Changes to an antibody Fv at its interface with a Streptomyces acyl carrier protein

The target, a Streptomyces acyl carrier protein or one domain of it: MATTRRETLEDLIHWRRDLPELRAALRRHTGPATVTFTRSHAAAALERTIAGLAIPSQLAAWTQAVHFEEDVDINDNDLDLLTQFLLELSTPELFTPVTLATCQHWLVRLRSTLDG

The starting Fv: VH: DVQLQESGPSLVKPSQTLSLTCSVTGDSITSDVWSWIRKFPGNRLEYMGYVDFMGYTGYNPSLKSRISITRDTSKNQYYLDLNSVTTEDTATYYCANLLGDYWGQGTLVTVSA VL: DIVLTQSPATLSVTPGNSVSLSCRASQSIDESVHWYQQKSHESPRLLIKFATESESGIPSRFSGSGSGTDFTLSINSVETEDFGMYFCQQSRDFPLTFGGGTKLEIK

This is the structural model for those sequences.
């Protein structure tokens, strides 16, 4: 039970599947499980979008699924930075539209603050 | 309809912890991002930090070692703790939502021996 | 941190005249700038969000413009209740920052 939900949560934070498929799997697999969201997960999602493998609206939807998932914890070392990443991209109506420029801006931030 | 009200001490001694409460009515505290902002003498405003929809926080780096923002969803309140205060922390403290369309009335906190 | 520089620091105006208040950002913040009014002994009041969007209940004489690094709050036909402090604030990057303010006073 937990390994199946955990595997789906890992697929979510790594963005290994389309979001509708991930949401359906998460509804099916309940029970205790947690995964940790890291800079590497954020950077990979940004790189996927910049490379044209996803569009900015898909990134925003993915970020929303990650941010509002109670079983996804944020890496302690980067808590403030990654909280802001998830909040900004999941609720663009509070901040700025998610565009390719937004993605490039955030990728620079994640790389420039690495190993603080 | 949404109302915010700060409460807490108006006088705090240096090296103590400044603790404030924001009581929110008219909306659920889980429906917005909630902030602490302070105004120093001389009209300088500083954004201190926030607590978001899921209870995650973001803090101003200038305060990161001293600040804690928490919430209690059952009381519909969120809190500021600022440790190790000095006279430079004397300010009017406001609670507000992130976009700033709702503000408390502000509470002056003086840090003095 | 993104620095917001407001100018002028003080602006004296006769009621009925129009004014413009400037906010300049140290780097591009797109349209993520918000304008507040604060009168003596009151809390800040949001006037304009995202550079140009008027908050509900704000008189139409207030308007915002600009993008990138240069932003303007315009007040057409200033009324006596408009005197006080005006602050810009950016929400593009954390930490969120405020400008130093412009005091609008009667000439």
């Amino acid at each position: 039970m937990a390994t199946t939900r955990r595997e789906t949560l890992e697929d979510l934070i790594h963005w290994r599947r389309d979001l509708p498929e991930l949401r359906a799997a998460l509804r099916r697999h309940t029970g205790p499980a947690t995964v940790t969201f890291t800079r590497s997960h954020a950077a990979a999602a940004l790189e996927r979008t910049i490379a044209g493998l996803a569009i900015p609206s898909q990134l925003a939807a993915w970020t929303q699924a990650v941010h509002f998932e109670e079983d996804v914890d944020i890496n302690d070392n980067d808590l403030d930075l990654l909280t802001q990443f998830l909040l900004e991209l999941s609720t663009p109506e509070l901040f700025t539209p998610v565009t390719l420029a937004t993605c490039q801006h955030w990728l620079v931030r994640l790389r420039s603050t690495l190993d603080g | 309809d949404v109302q915010l009200q700060e409460s807490g001490p108006s006088l705090v001694k240096p090296s103590q912890t400044l603790s404030l409460t924001c009581s929110v009515t008219g909306d659920s505290i889980t429906s917005d991002v909630w902030s602490w902002i302070r105004k120093f003498p001389g009209n300088r405003l500083e954004y201190m930090g926030y607590v978001d929809f899921m209870g995650y926080t973001g803090y101003n780096p200038s305060l990161k070692s001293r600040i804690s923002i928490t919430r209690d969803t059952s009381k519909n309140q969120y809190y500021l703790d600022l440790n190790s205060v000095t006279t430079e922390d004397t300010a009017t403290y406001y609670c507000a939502n992130l976009l700033g369309d709702y503000w408390g009335q502000g509470t002056l906190v003086t840090v003095s021996a | 941190d993104i620095v917001l520089t407001q100018s002028p620091a003080t602006l004296s105006v006769t009621p009925g005249n129009s004014v413009s208040l400037s906010c300049r950002a140290s780097q591009s913040i797109d349209e993520s700038v918000h304008w507040y009014q604060q009168k003596s002994h009151e809390s800040p009041r949001l006037l304009i969000k995202f550079a140009t969007e008027s908050e509900s209940g704000i008189p139409s004489r207030f308007s915002g413009s600009g993008s990138g690094t240069d932003f303007t709050l315009s007040i057409n036909s200033v009324e006596t209740e408009d005197f006080g402090m005006y602050f810009c604030q950016q929400s593009r990057d954390f930490p969120l920052t405020f400008g130093g303010g412009t005091k609008l006073e009667i000439k």

The site was largely helical. It included hydrophobic side chains (Phe68, Leu79, Leu87, Leu94, Phe95), acids (Glu69, Glu70, Asp80, Glu88) and His67, His105 and Arg109, with a short strand from Val72 to Ile74. At the start, CDR-H2 lay over His67, Phe68 and Leu87, while CDR-H3 and the light chain met the region around Leu94 and Phe95.

Binder residues are marked VH or VL, and unmarked residues are the target's. Numbering is sequential along each chain, not an antibody scheme. All structures and binding effects here were computed, and none was measured.

Mutant 1. The predicted outcome of VH Met54 to Arg, VL Asp30 to Leu and VL Leu96 to Tyr was an improvement on the starting design. VH Met54 had packed against Phe68 and Glu70. Arginine kept that packing and added hydrogen bonds to the backbone of His67, Glu69, Glu70 and Val72, a stretch whose carbonyls and acidic surroundings should suit a guanidinium group. VL Tyr96 reached Glu88 with a hydrogen bond and touched Phe95, where leucine had made no steady contact. VL Leu30 made none, and VH Tyr56 lost its bond to the Val72 backbone. The changes shared the credit, and all were carried forward.

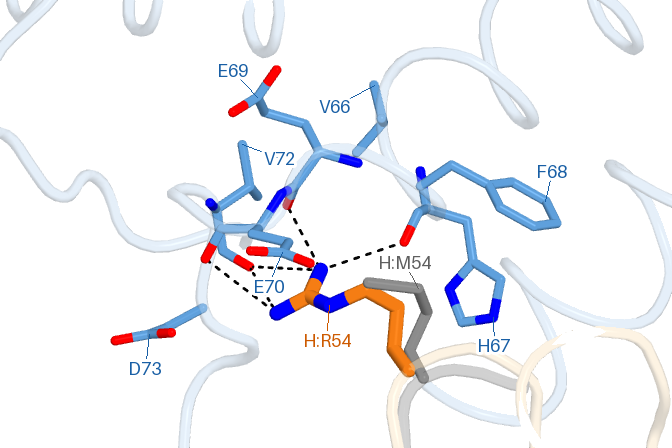
VH Met54 to Arg beside His67, Phe68, Glu69, Glu70 and Val72, with the old side chain gray, the new one orange and target residues blue. Each close-up shows one of several predicted models, with close polar atoms joined by dashes; only those that persist from model to model count as bonds in the text.

Mutant 2. With VL Ile29 to Val, predicted affinity roughly matched the running best. Neither side chain made steady contact with the target, so trimming a methyl group in this part of CDR-L1 apparently mattered little. The change was not kept.

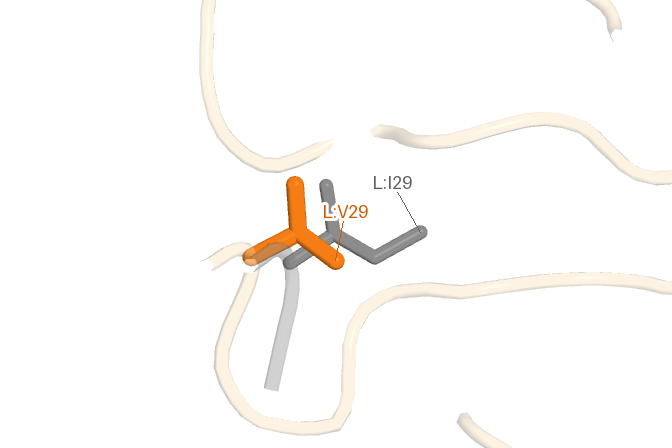
VL Ile29 to Val, with no target residue near enough to draw.

Mutant 3. For the binder carrying VH Tyr56 to Arg, VL Ser91 to Tyr and VL Asp93 to Arg, modelled association was disfavored relative to the running best. VH Arg56 bonded to His67 and the Val72 backbone but gave up the tyrosine's packing on Ile74 and Leu79. VL Tyr91 gained packing on Phe95, while VL Arg93 put a positive charge beside Arg109. VH Arg54 also lost its bond to Val72, and VH Leu99 and VL Phe50 came off Leu94. Charge repulsion and lost hydrophobic contact probably outweighed the gains, and the set was dropped.

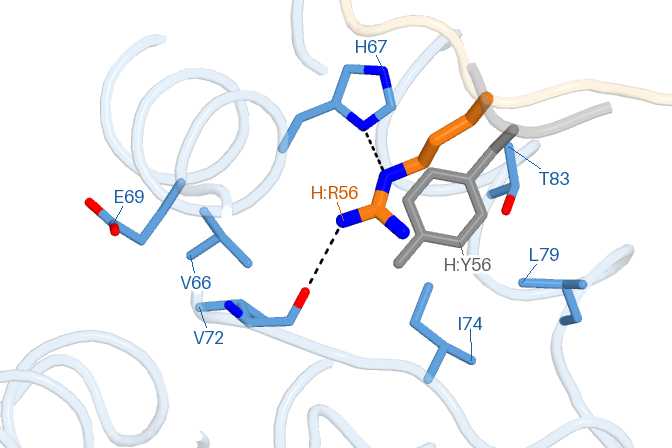
VH Tyr56 to Arg among His67, Val72, Ile74, Leu79 and Thr83.

Mutant 4. Engineered into the running best, VH Phe53 to Thr was predicted to loosen binding greatly. The ring had rested against Phe68, Leu87, Thr91 and Leu94, and with threonine the complex could not be modelled with confidence. A short, polar, branched side chain probably could not cover that mostly hydrophobic patch. VH Phe53 stayed.

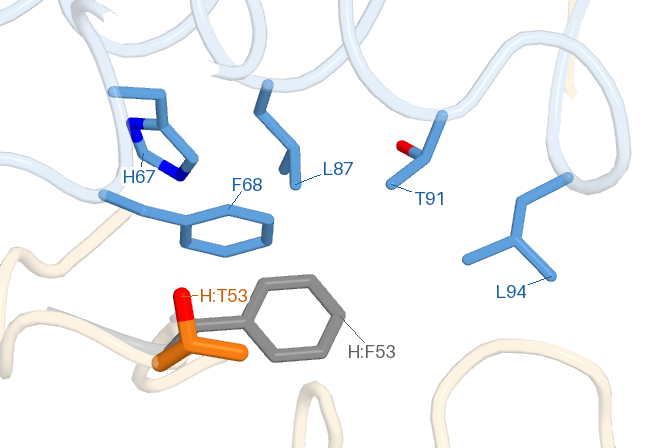
VH Phe53 to Thr, facing Phe68, Leu87, Thr91 and Leu94.

Mutant 5. With VH Phe53 to Leu, VH Arg54 to Val and VL Tyr96 to His in place, the target was predicted to be engaged far worse than by the running best. No reliable binding arrangement emerged. Valine could not supply the arginine's hydrogen bonds, and the aromatic contacts at Phe68 and Phe95 and the bond to Glu88 were put at risk too. The blame could not be divided, and all were discarded.

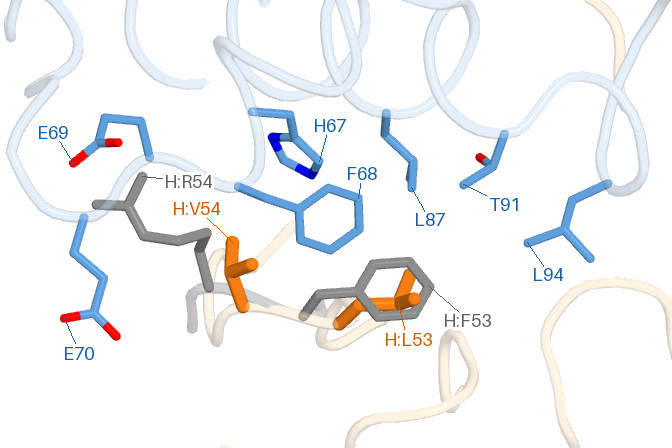
VH Arg54 to Val and VH Phe53 to Leu, near His67, Phe68, Glu70, Leu87 and Leu94.

Mutant 6. The computed outcome of VH Arg54 to Leu, VH Leu99 to Phe and VL Arg92 to Asn was a large loss. The Fv again had no dependable placement. VL Arg92 had only grazed Glu88 and His105, so likelier causes were the loss of the VH Arg54 backbone bonds or the extra bulk where VH Leu99 had met Leu94. None was kept.

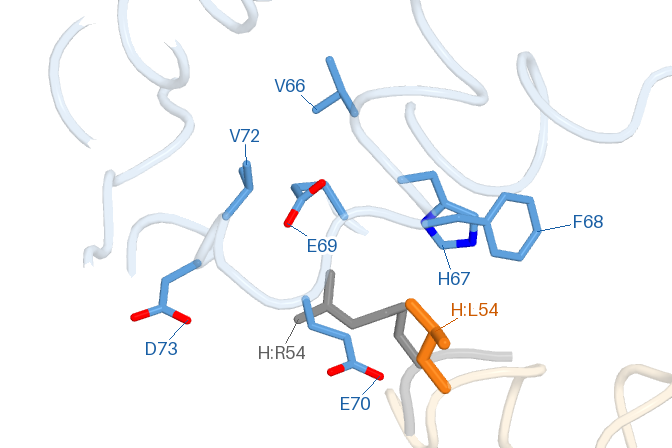
VH Arg54 to Leu alongside His67, Phe68, Glu69, Glu70 and Val72.

Mutant 7. With VH Arg54 to Lys and VL Phe94 to Leu, predicted affinity decreased relative to the running best. Lysine still bonded to the backbone of His67 and Glu69 and packed on His67, but it lost Phe68, Glu70 and Val72. VH Asp52 also lost its bond to His67, whereas VL Leu94 packed on Gln84 as the phenylalanine had. This suggested that charge alone could not replace arginine's broad fan of donors, though the lysine was not tested by itself. Both changes were dropped.

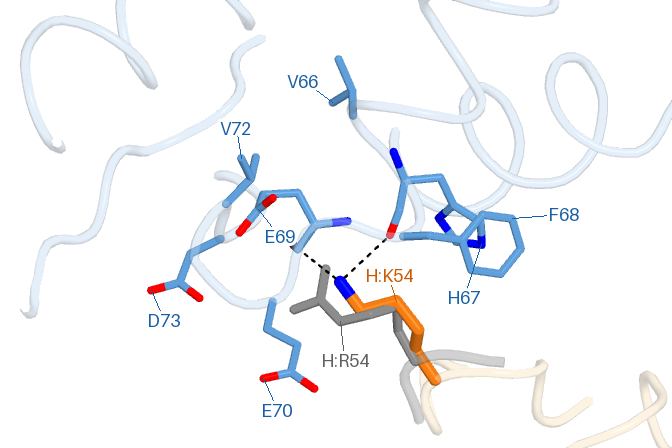
VH Arg54 to Lys, with the target's His67 to Glu70 and Val72.

Mutant 8. For the binder carrying VH Leu98 to Ala and VL Ser32 to Phe, predicted association was strongly disfavored. The model settled on no convincing complex. Alanine would lack the leucine's reach to Leu94 and Phe95, and a ring might crowd Phe95 and Thr96, which the serine had just brushed. Either could have been responsible, and neither was kept.

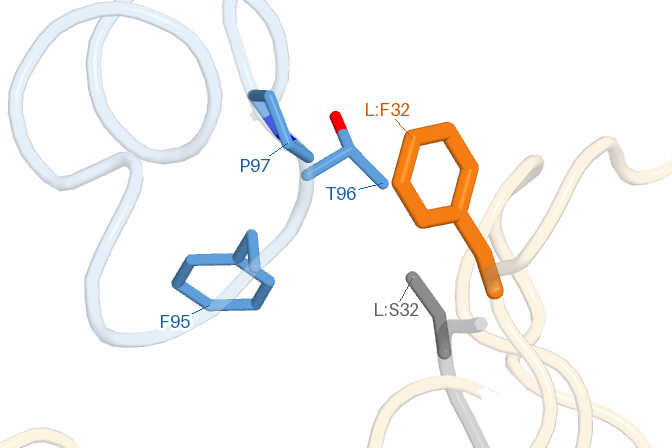
VL Ser32 to Phe next to Phe95, Thr96 and Pro97.

Mutant 9. Introduced into the running best, VH Thr57 to Asn was predicted to preserve binding. Both small polar residues made only glancing contact with Asp80 and Thr83, as might be expected at the rim of an interface. The threonine stayed.

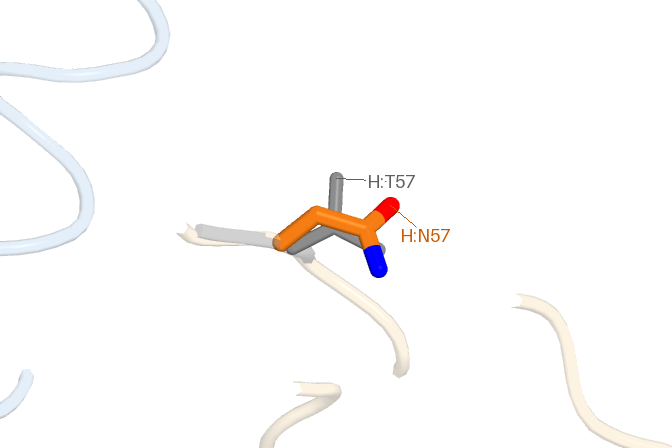
VH Thr57 to Asn, with no target residue within drawing range.

Mutant 10. With VH Leu98 to Phe and VL Phe50 to Met, modelled engagement was far worse than for the running best. VH Phe98 still packed on Leu94 and Phe95. VL Met50, however, left Leu94 and scarcely reached Phe95, both of which the ring had covered. That pointed to a need for a broad aromatic face in CDR-L2, although a poor fit of VH Phe98 could have contributed. The pair was dropped.

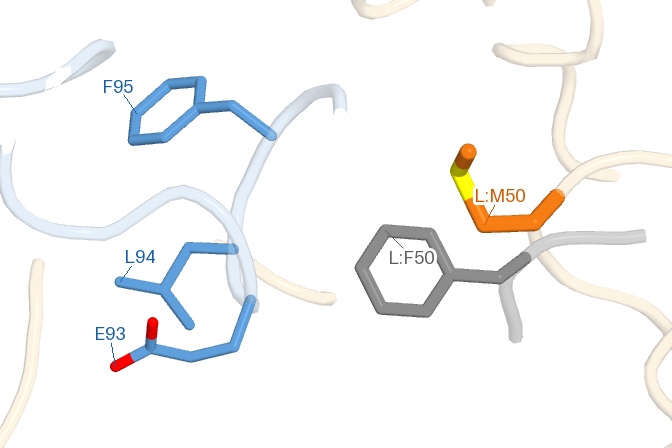
VL Phe50 to Met opposite Glu93, Leu94 and Phe95.

Mutant 11. The predicted outcome of VH Phe53 to Met and VL Ser91 to Asn was an improvement. Methionine held on to Phe68 and Leu87 but let go of Thr91 and Leu94, and VH Arg54 lost its bond to Val72. VL Asn91 formed a hydrogen bond to the Leu94 backbone, which the shorter serine had hardly approached. That bond may have driven the gain while a long, flexible methionine covered enough of the hydrophobic patch, but the effects were not separated. Both changes were carried forward.

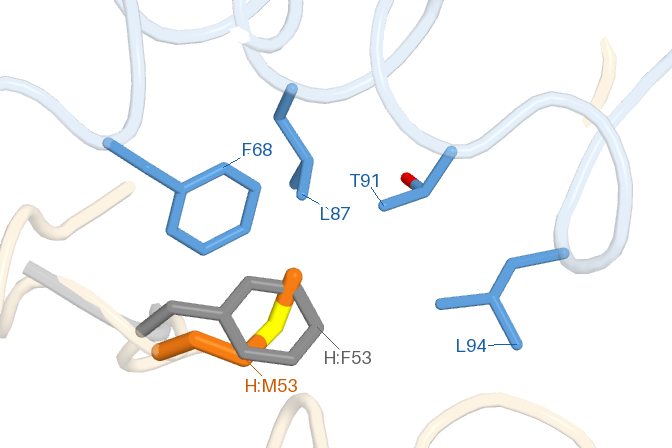
VH Phe53 to Met against Phe68, Leu87, Thr91 and Leu94.

Mutant 12. With VH Arg54 to Ser, computed affinity fell far below the running best. Arginine had been bonding to the backbone of His67 and Glu69 and packing on His67, Phe68 and Glu70, and serine left no trustworthy model of the complex. This single change showed how much the position mattered. Serine was presumably too short either to reach the backbone or to pack as arginine, or the original methionine, had. VH Arg54 stayed.

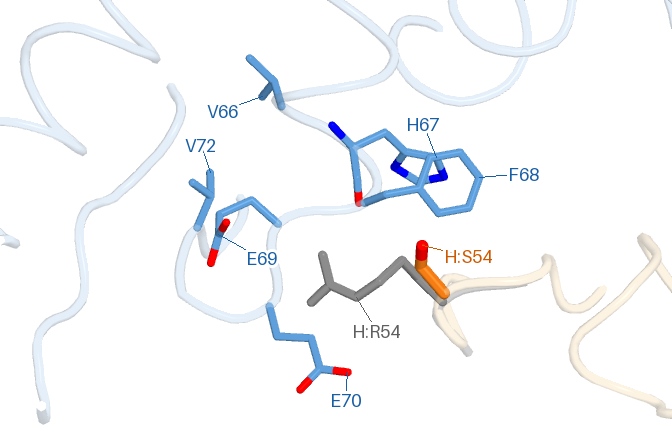
VH Arg54 to Ser, laid onto the earlier design's pose near His67, Phe68, Glu69 and Glu70.

Mutant 13. For the binder carrying VH Tyr50 to Val and VH Asp52 to Tyr, predicted association was heavily disfavored. The Fv could not be placed with any certainty. Both original residues had packed on Leu87, and the aspartate had bonded to His67. Removing one ring and putting another where a small acid had sat probably spoiled the fit over that helix. Both were discarded.

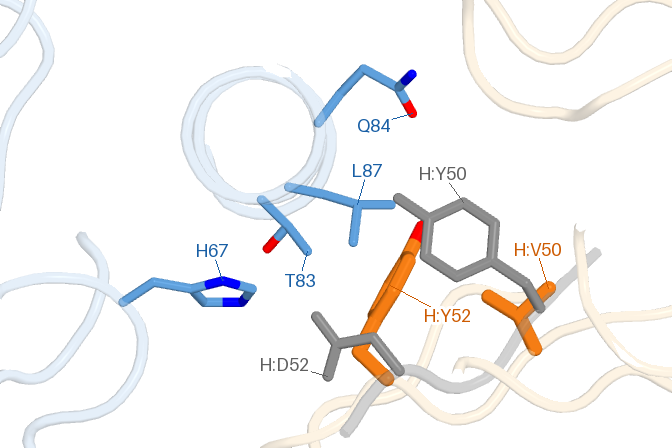
VH Asp52 to Tyr and VH Tyr50 to Val, near His67, Thr83, Gln84 and Leu87.

Mutant 14. Built into the running best, VH Asp52 to Gly and VH Leu99 to Met were predicted to loosen binding. Glycine lost the bond to His67 and the packing on Leu87, and neighboring VH Met53 came off Leu87 as well. VH Met99 still packed on Leu94, so the missing acid was the more likely cause. Neither change was kept.

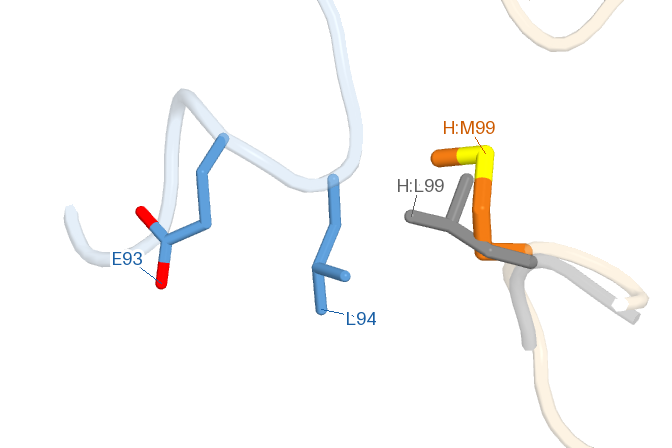
VH Leu99 to Met beside Glu93 and Leu94.

Mutant 15. With VH Asp52 to Glu in place, the target was predicted to be engaged better than by the running best. Glutamate bonded to His67 and packed on Leu87 just as aspartate had, so the contacts did not explain the gain. The extra methylene may have let the carboxylate sit more comfortably. The change was carried forward.

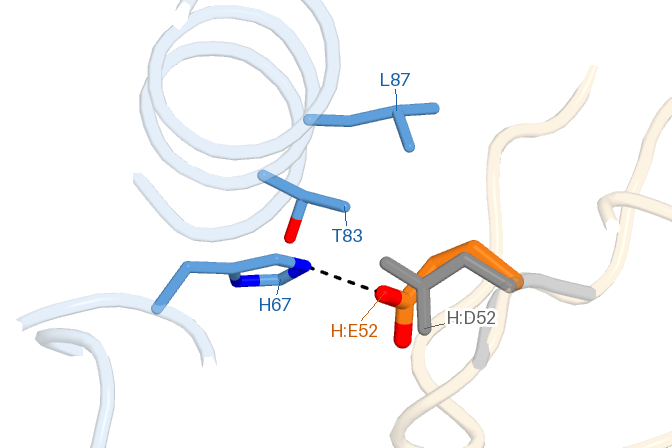
VH Asp52 to Glu among His67, Thr83 and Leu87.

Mutant 16. The computed outcome of VL Asp93 to Glu was essentially no change. Aspartate had made a hydrogen bond to His105 and a salt bridge with Arg109, while glutamate only skimmed them, and VH Arg54 lost its packing on Glu70. Those contacts seemed to count for little, at least while the negative charge remained. The aspartate stayed.

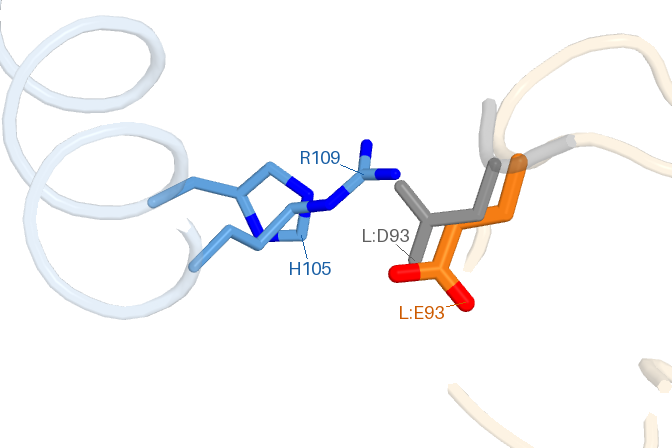
VL Asp93 to Glu near His105 and Arg109.

Mutant 17. With VH Asp101 to Glu and VL Ile29 to Val, predicted affinity was on par with the running best. Neither position touched the target steadily before or after, which fitted a neutral result for such conservative changes. They were not kept.

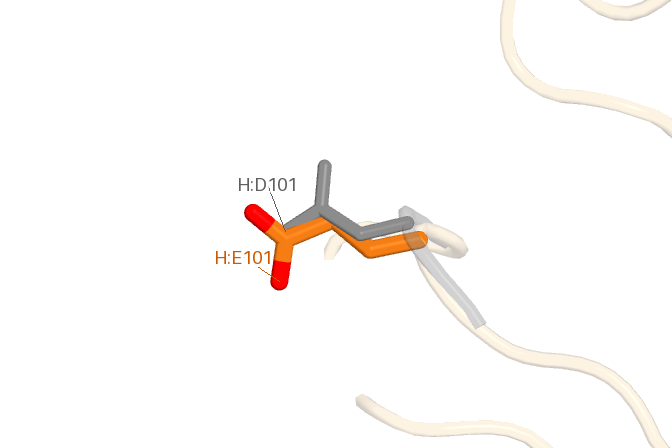
VH Asp101 to Glu, with no target residue close enough to show.

The best design overall was mutant 15, which had a confidently modelled interface and was predicted to bind far better than the start. It carried VH Asp52 to Glu, Phe53 to Met and Met54 to Arg, plus VL Asp30 to Leu, Ser91 to Asn and Leu96 to Tyr.

Its sequence: VH: DVQLQESGPSLVKPSQTLSLTCSVTGDSITSDVWSWIRKFPGNRLEYMGYVEMRGYTGYNPSLKSRISITRDTSKNQYYLDLNSVTTEDTATYYCANLLGDYWGQGTLVTVSA VL: DIVLTQSPATLSVTPGNSVSLSCRASQSILESVHWYQQKSHESPRLLIKFATESESGIPSRFSGSGSGTDFTLSINSVETEDFGMYFCQQNRDFPYTFGGGTKLEIK

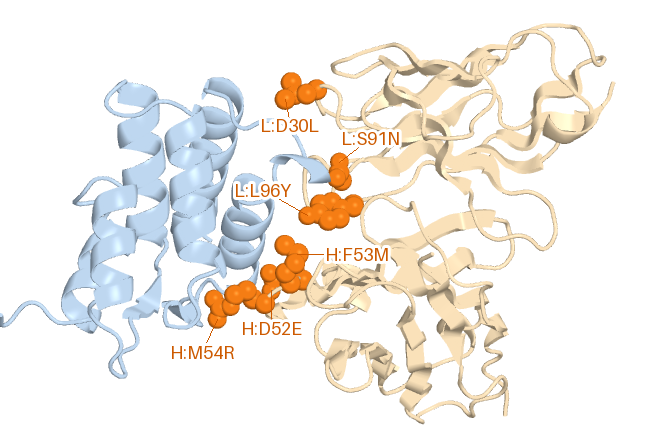
The final complex, with the target pale blue, the binder pale orange and side chains differing from the start as orange spheres.

For this target, the predictions favored an interface built around CDR-H2: an acid at VH 52 for His67, preferably glutamate; methionine or phenylalanine at VH 53 over Phe68 and Leu87; and arginine at VH 54 for the backbone of His67, Glu69 and Val72. The best design also kept VH Tyr50 on Leu87 and VH Tyr56 on Ile74, Leu79 and Thr83.

At Leu94 and Phe95 they favored hydrophobic cover from VH Leu98, VH Leu99, VL Phe50 and VL Tyr96, with VL Asn91 bonding to the backbone, although these were only ever changed in combination. Either acid served at VL 93. The predictions argued most directly against a short polar residue at VH 53 or VH 54 and, less directly, against removing the VH 52 acid, thinning the aromatic packing or placing a positive charge beside Arg109.